# A nanobody against an Aeromonas phage tail assembly protein

How does one small binder cover greasy side chains, polar backbone and charged loops all at once? That is the problem posed by this site on a phage tail assembly protein from Aeromonas. Burying nonpolar surface generally pays, but polar groups buried along with it need new partners to replace water.

The target sequence, which may be one domain of the protein: MEQPSITLTTPIQRGEQVYTELTLTKPAKVAQLRGINTVELLNLNVDALIKFIPRVSTPSLTEQEVGNLDPADLLQAGMVIIGFFIKPEVAFLPA

The starting nanobody: EVQLVESGGGLVQAGGSLRLSCVASGITYKLFRMAWYRQPPGNERDWVATIDSDSTYYADSVKGRFTVSRDNAKNTLYLQMNSLEPEDTATYYCWDWISQIWGQGTLVTVSS

The two are predicted to dock like this:
Amino acid sequence: MEQPSITLTTPIQRGEQVYTELTLTKPAKVAQLRGINTVELLNLNVDALIKFIPRVSTPSLTEQEVGNLDPADLLQAGMVIIGFFIKPEVAFLPA
Amino acid sequence: EVQLVESGGGLVQAGGSLRLSCVASGITYKLFRMAWYRQPPGNERDWVATIDSDSTYYADSVKGRFTVSRDNAKNTLYLQMNSLEPEDTATYYCWDWISQIWGQGTLVTVSS
């Protein structure tokens, strides 16, 4: 099964390792949401995203690394995450 | 910049088939959730079908007649429309969840 991934505008460097892609995995368990304000997460709240992305990303980012992402990359990751919680058969109407 | 371009619309007789395509360009992510919507003349835009990874979902009015699929190597979404009816007449729009953008639309007209 192909997982959603984001190409990072600003790669993450860990020493000599450079990560240009961030893969996001749907949380399988409610425990992975513990401590997360889900309303704020669904509204793309930056603090909520900083706390949650480490739990679902590959590579597993630190909160500091999430905080240093290009804002466009953060928001794209946030859209993927919102999609994990909104069922695909729910109709989406344009604003 | 992300763009979605639909094609494959046209005039077809009832009972016929069409295949629509939607090519995504300017993306920096793997396609995740994409959908087809349609807007019949003088009406609101209605959901038709969604593809999410390898799972597909359909509005009741098209189930069994329409098939959504995707070629991720080409960043292309497809809608195979069989057993077309005059009520299927609409402008068909492609939609991408991550970018939250719409395509320009492709017109499908089904005549008796």
């Amino acid at each position: 099964m192909e997982q959603p991934s984001i190409t990072l505008t600003t790669p993450i460097q860990r020493g000599e390792q450079v990560y240009t892609e961030l893969t996001l995995t749907k949380p399988a368990k409610v425990a992975q949401l513990r401590g997360i304000n889900t309303v704020e997460l669904l509204n793309l709240n930056v603090d909520a995203l900083i706390k949650f992305i480490p739990r679902v990303s590959t590579p597993s980012l630190t909160e500091q690394e999430v905080g240093n992402l290009d804002p466009a990359d953060l928001l794209q990751a946030g859209m993927v995450i919102i999609g994990f919680f909104i069922k695909p058969e729910v109709a989406f109407l344009p604003a | 910049e992300v763009q979605l371009v639909e094609s494959g619309g046209g005039l077809v007789q009832a009972g016929g088939s069409l295949r629509l395509s939607c090519v995504a360009s300017g993306i920096t992510y793997k396609l995740f959730r994409m959908a087809w919507y349609r807007q019949p003349p003088g009406n609101e835009r209605d959901w038709v079908a969604t593809i999410d990874s390898d799972s597909t979902y359909y509005a009741d009015s098209v189930k069994g007649r329409f098939t959504v699929s995707r070629d991720n190597a080409k960043n292309t979404l497809y809608l195979q429309m069989n057993s077309l009816e005059p009520e299927d007449t609409a402008t068909y729009y492609c939609w991408d969840w991550i970018s939250q953008i719409w395509g320009q639309g492709t017109l499908v007209t089904v005549s008796s």

All structures and binding effects here come from a computer model, and none is measured. Numbering runs sequentially along each chain, without an antibody scheme. Every swap is made in the nanobody, and each trial is compared with the template, the best design so far.

## Aromatic side chains in the binding loops

Q: Nanobody Y29, in CDR1, rests against target I6 and Q76. What does Y29A do?

A: Predicted stability stays about the same, and the template stands. Alanine only grazes target Q76, so the ring appears dispensable.

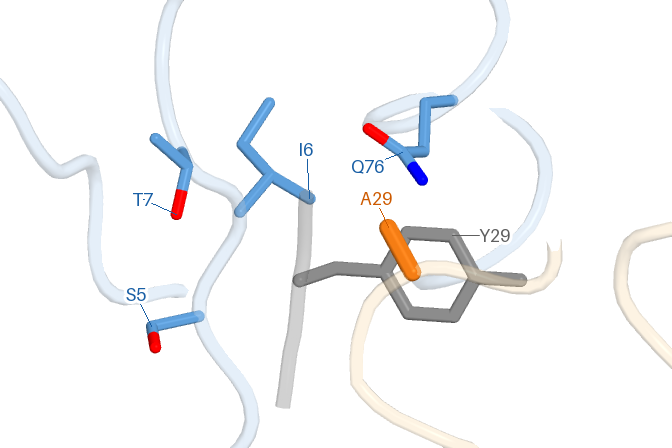
Y29A beside target I6 and Q76, with the old side chain in gray, the new one in orange and target residues in blue. Here and below, any dashes link polar atoms that lie close in one sampled model; the text goes by what most predictions agree on, which may be fewer bonds.

Q: Nanobody F32 lies against target P4, V80, G83 and F84, while Y57 in CDR2 meets target P88 and E89. What about F32Y with Y57R?

A: The pair is predicted to leave stability roughly unchanged and is not kept. Tyrosine loses target F84 but hydrogen-bonds to the G83 backbone, and arginine trades packing for a salt bridge with target E89. Gains and losses may cancel.

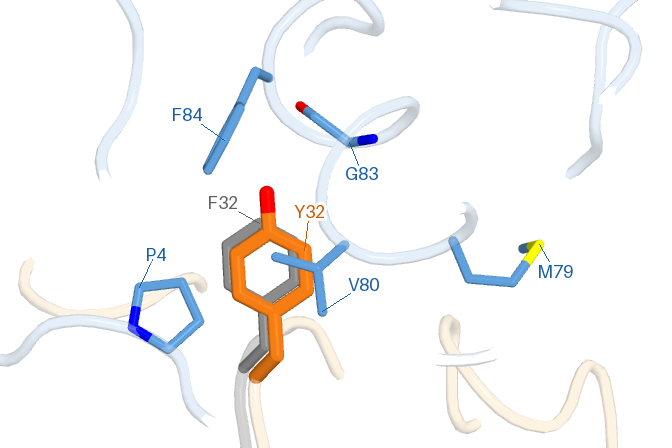
F32Y with target P4, V80, G83 and F84.

## Along the target helix and the loop beyond

Q: In CDR3, W97 hydrogen-bonds to the backbone of target M79 and covers M79, I82, G83, I86 and F92. Nanobody I98 touches target Q76 and V80. How do W97P and I98V fare together?

A: They are predicted to destabilize the complex severely. The model cannot place the nanobody reliably. Both swaps remove nonpolar bulk and proline constrains the loop, but their effects cannot be separated here.

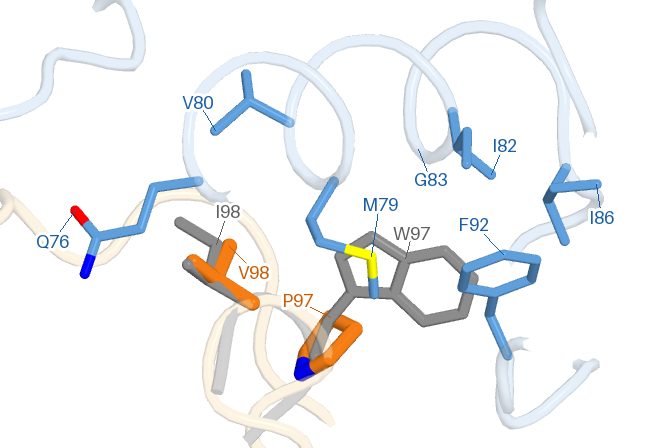
W97P and I98V with target Q76, M79, V80, I82 and F92.

Q: Nanobody K30 forms a salt bridge with target E2 and pairs backbones with S5. Nanobody R33 hydrogen-bonds to the backbone of target G83 and I86 and leans on G83 and P88. What follows from K30T with R33S?

A: The model predicts a less stable complex. The nanobody shifts, threonine keeps the backbone pairing without the salt bridge, and serine only brushes target P88. Either lost polar interaction could matter.

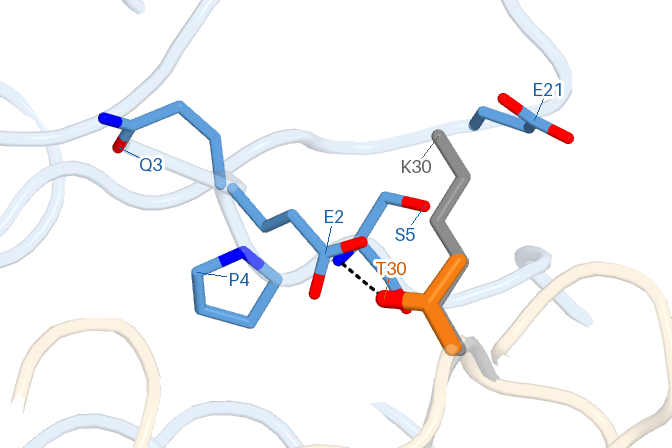
K30T near target E2, S5 and E21.

Q: And R33N alone, at the position that reaches target G83, I86 and P88?

A: Little changes in predicted stability, so the template keeps arginine. Asparagine still hydrogen-bonds to the backbone of target G83, suggesting that neither the charge nor the full reach is essential.

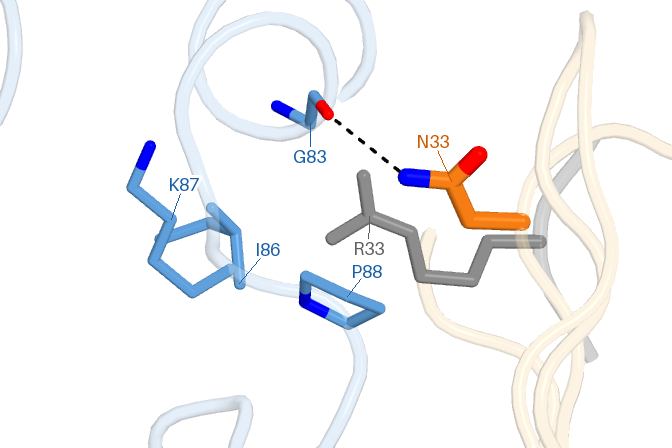
R33N with target G83, I86 and P88.

Q: Nanobody T50 sits against target P88, and I98 against target Q76 and V80. What happens with T50Y and I98A?

A: Strong destabilization is predicted. No dependable binding arrangement emerges. Tyrosine might crowd the target loop, or alanine might leave the helix uncovered.

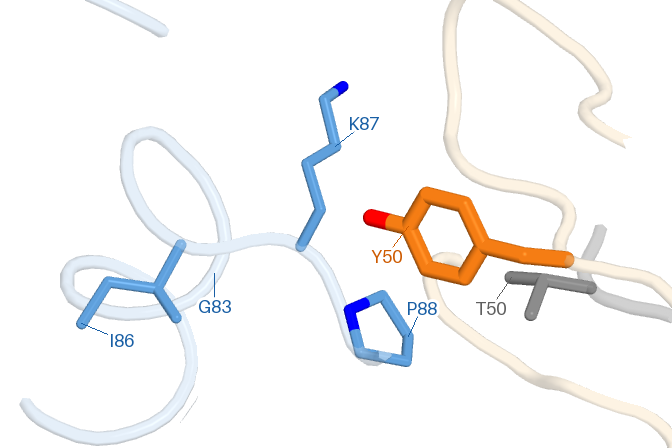
T50Y near target I86, K87 and P88.

## CDR1 between strand and helix

Q: Nanobody F32 spans target P4, V80, G83 and F84. What is the effect of F32V?

A: This swap is predicted to stabilize the complex and enters the template. Valine makes only light contact with target P4 and V80, but nanobody L31 now reaches target E2 and Q3, and R33 gains a hydrogen bond to the target's K87 backbone. The smaller side chain may let its neighbors settle more favorably.

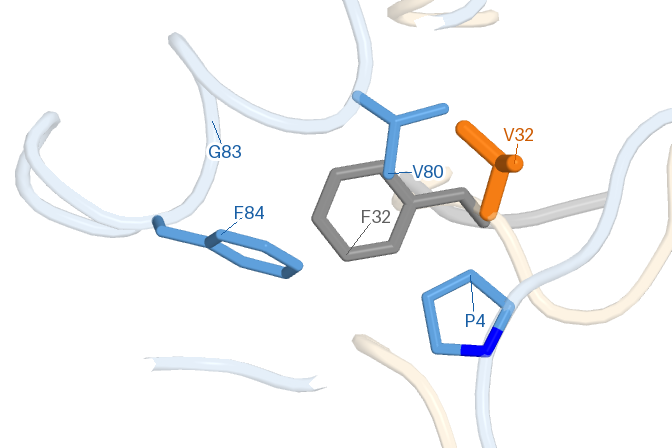
F32V with target P4, V80, G83 and F84.

Q: With nanobody Y29 still against target I6 and Q76, what does Y29H bring?

A: No appreciable change is predicted, and tyrosine stays. Histidine keeps contact with target I6, while nanobody T28 hydrogen-bonds to target Q76. As with alanine, the position seems tolerant.

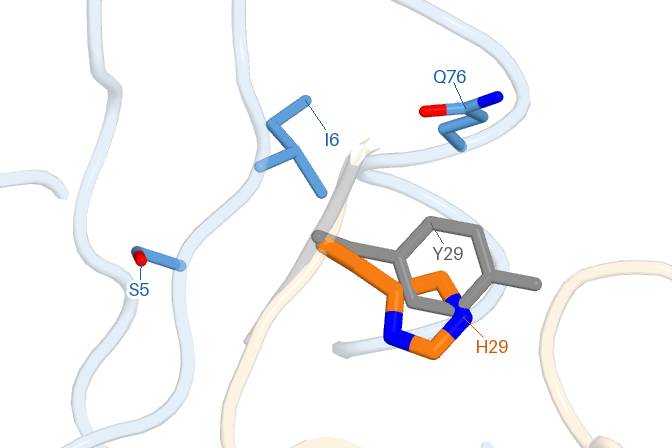
Y29H beside target S5, I6 and Q76.

Q: Nanobody Y29 touches target I6 and Q76, and R33 bonds to the backbone of target G83, I86 and K87. How does Y29L with R33K compare?

A: Together they are predicted to destabilize the complex sharply. Leucine finds no consistent partner, and lysine keeps the bonds to target G83 and I86 but misses K87. Since both positions tolerate other swaps, the contacts do not explain so large a drop.

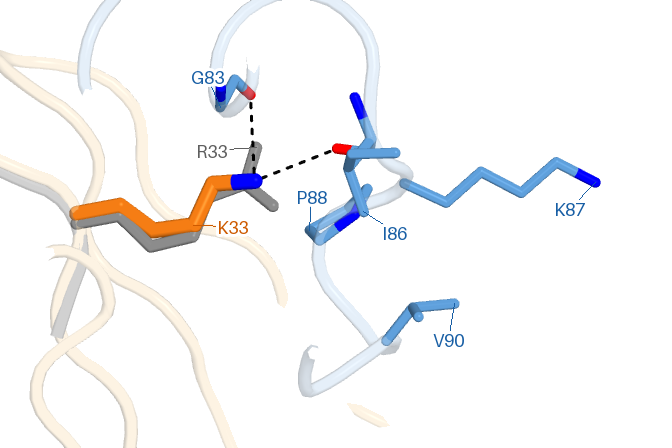
R33K with target G83, I86, K87 and P88.

## CDR3 and the nonpolar patch

Q: In this template, W97 bonds to the backbone of target M79 and contacts M79, I82, G83, I86 and L93. What does W97Y change?

A: Tyrosine is predicted to destabilize the complex. It hydrogen-bonds to the backbone of target M79 and G83 but loses I82 and I86. An extra polar contact apparently cannot replace the broader ring's coverage.

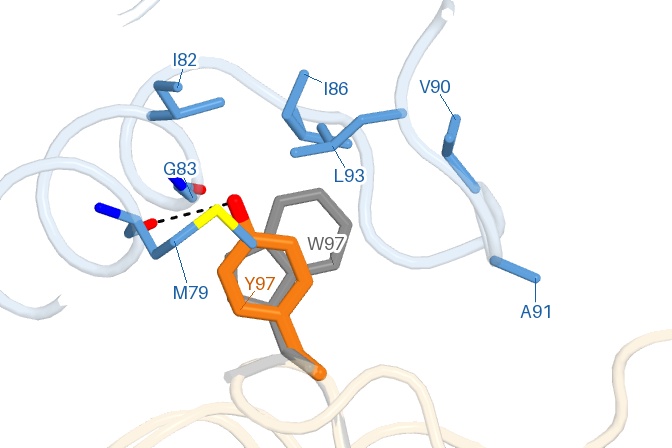
W97Y with target M79, I82, G83, I86 and L93.

Q: Nanobody Y29 meets target I6 and Q76, and W97 covers the patch from target M79 to L93. What about Y29E with W97L?

A: The predicted result is a far less stable complex. The model settles on no trustworthy placement. Leucine lacks tryptophan's breadth and hydrogen-bond donor, while glutamate could put charge beside nonpolar target I6. Either may contribute.

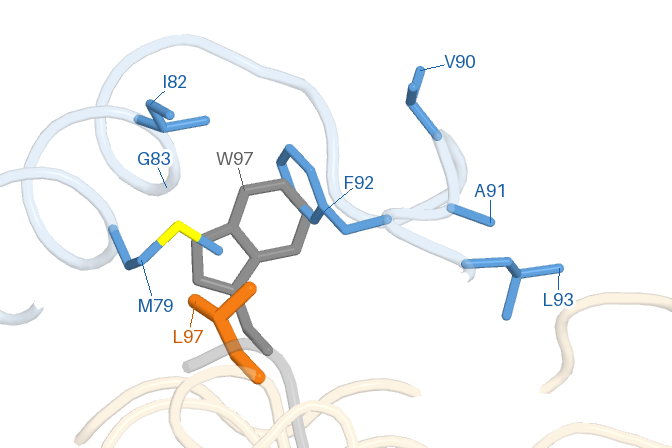
W97L with target M79, I82, F92 and L93.

## CDR2 and the target's N-terminus

Q: Nanobody V32 skims target P4 and V80, and S53 hydrogen-bonds to the backbone of target E2. Where do V32F and S53D lead?

A: The combination is predicted to destabilize the complex. Phenylalanine returns to target P4, V80 and G83, and the contacts that valine's neighbors had gained disappear. Aspartate loses serine's hydrogen bond and only grazes target M1 and E2. Undoing F32V probably explains at least part of the loss.

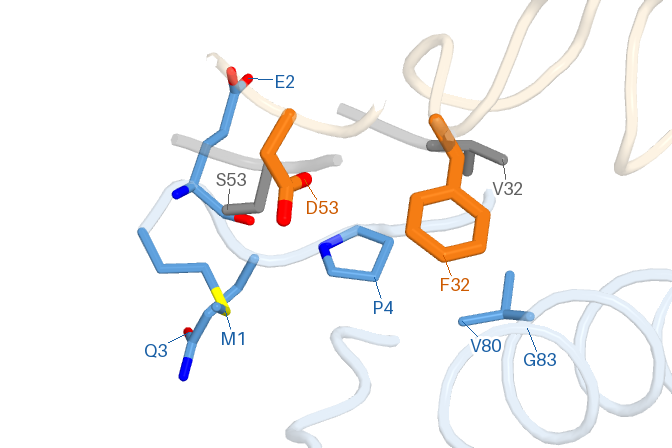
V32F and S53D with target M1, E2, P4, V80 and G83.

Q: Nanobody S53 bonds to the backbone of target E2, and Y57 rests on target P88. How does S53D do alongside Y57V?

A: Predicted stability falls. Valine contacts target P88 and E89, while aspartate merely brushes target E2 and Q3. Losing a hydrogen bond and bringing acid near acid is a plausible cause, though S53D is not tested alone.

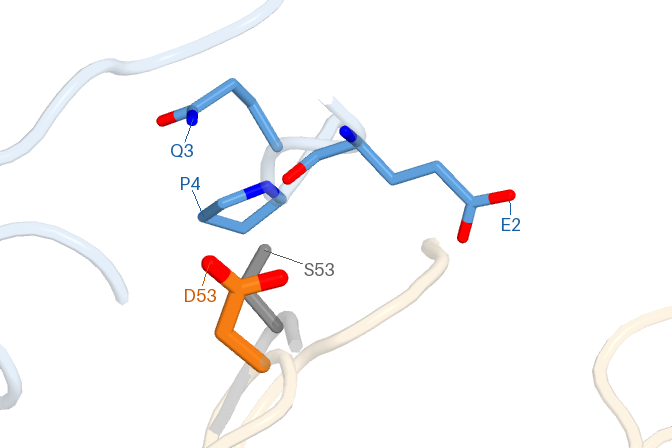
S53D near target E2, Q3 and P4.

## Across the binding face

Q: Nanobody L31 lies along target E2, Q3 and P4, and W95 touches target A91. What comes of L31N with W95Y?

A: The pair is predicted to stabilize the complex, and both swaps join the template. Asparagine stays against target E2 and Q3 and adds a hydrogen bond to the Q3 backbone, while tyrosine keeps the A91 contact. An amide plausibly suits this polar stretch, but this trial cannot assign credit.

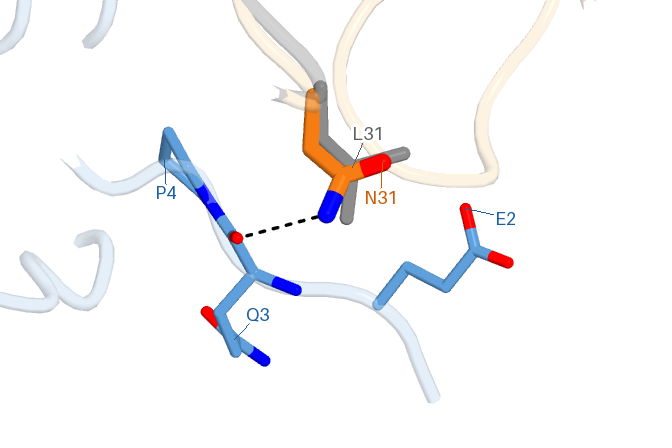
L31N with target E2, Q3 and P4.

Q: Nanobody V32 now contacts target P4, while R33 bonds to the backbone of target G83, I86 and K87. What do V32Y and R33M do?

A: The model predicts heavy destabilization. Tyrosine holds no lasting contact, and methionine scarcely reaches target G83. Methionine's side chain cannot donate arginine's hydrogen bonds, and added bulk at position 32 may compound that loss.

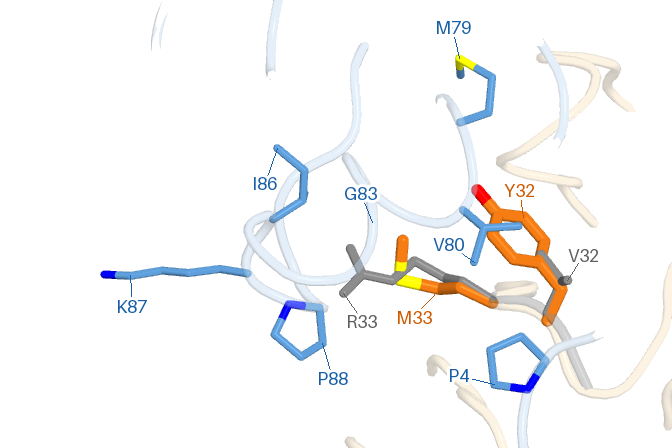
V32Y and R33M with target P4, G83, I86 and K87.

Q: Nanobody W97 bonds to the backbone of target M79 and covers M79, I82, G83, I86 and F92. What does W97P do by itself?

A: It is predicted to destabilize the complex. Proline retains only target F92, and nanobody I98 loses target Q76. As with tyrosine, reduced coverage of the patch is the likely cost.

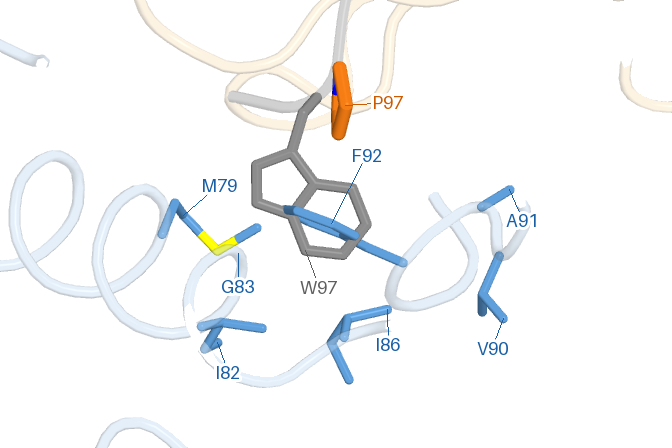
W97P with target M79, I82, I86 and F92.

Q: Nanobody N31 contacts target E2 and Q3 and bonds to the Q3 backbone. What happens with N31L?

A: The swap is predicted to be about neutral, so asparagine remains. Leucine keeps both neighbors without the hydrogen bond. This points to W95Y as the likelier source of the earlier gain, although its contacts do not show why.

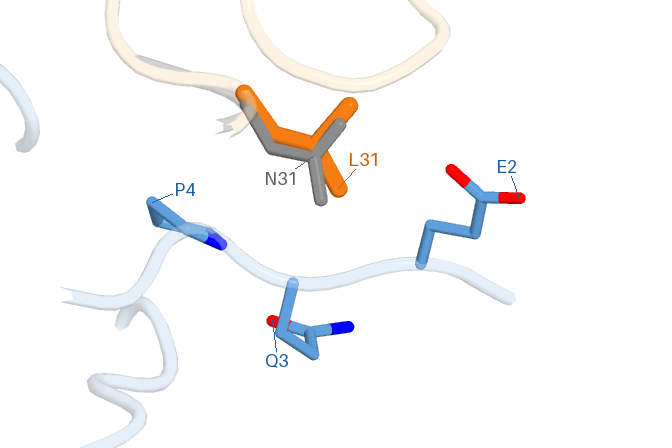
N31L with target E2, Q3 and P4.

## What this target wants

The best design carries L31N, F32V and W95Y, and is predicted to form a far more stable complex than the starting nanobody.

Its sequence: EVQLVESGGGLVQAGGSLRLSCVASGITYKNVRMAWYRQPPGNERDWVATIDSDSTYYADSVKGRFTVSRDNAKNTLYLQMNSLEPEDTATYYCYDWISQIWGQGTLVTVSS

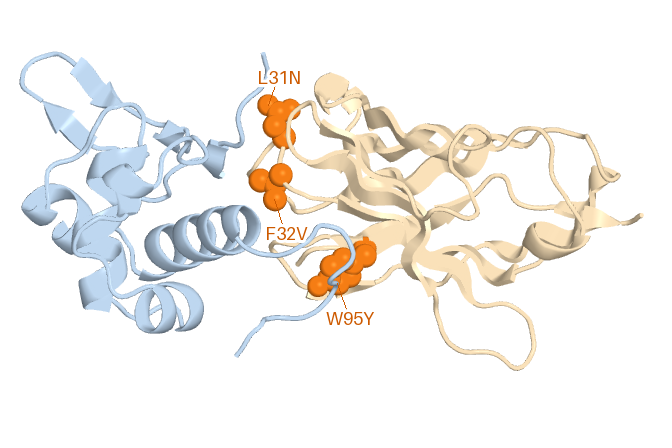
The whole final complex, with the target in pale blue, the nanobody in pale orange and side chains that differ from the start as orange spheres.

The predictions favor a broad tryptophan at nanobody position 97, covering target M79, I82, G83 and I86. Keeping I98 beside it looks prudent, though that residue is only changed in pairs. In CDR1, they favor compact valine at 32 and a hydrogen-bond donor at 33 facing the backbone near target G83, with arginine retained and asparagine tolerated. Nanobody T28 and K30 pair backbones with target T7 and S5, and tyrosine appears preferable to tryptophan at nanobody position 95, beside target A91.

Nanobody position 31 accepts leucine or asparagine, and 29 accepts alanine or histidine. The predictions argue against shrinking W97 or restoring a large ring at 32. Less certainly, because the evidence comes from paired swaps, they discourage bulk at 50, a nonpolar side chain at 33 and aspartate at 53, next to the target's acidic E2.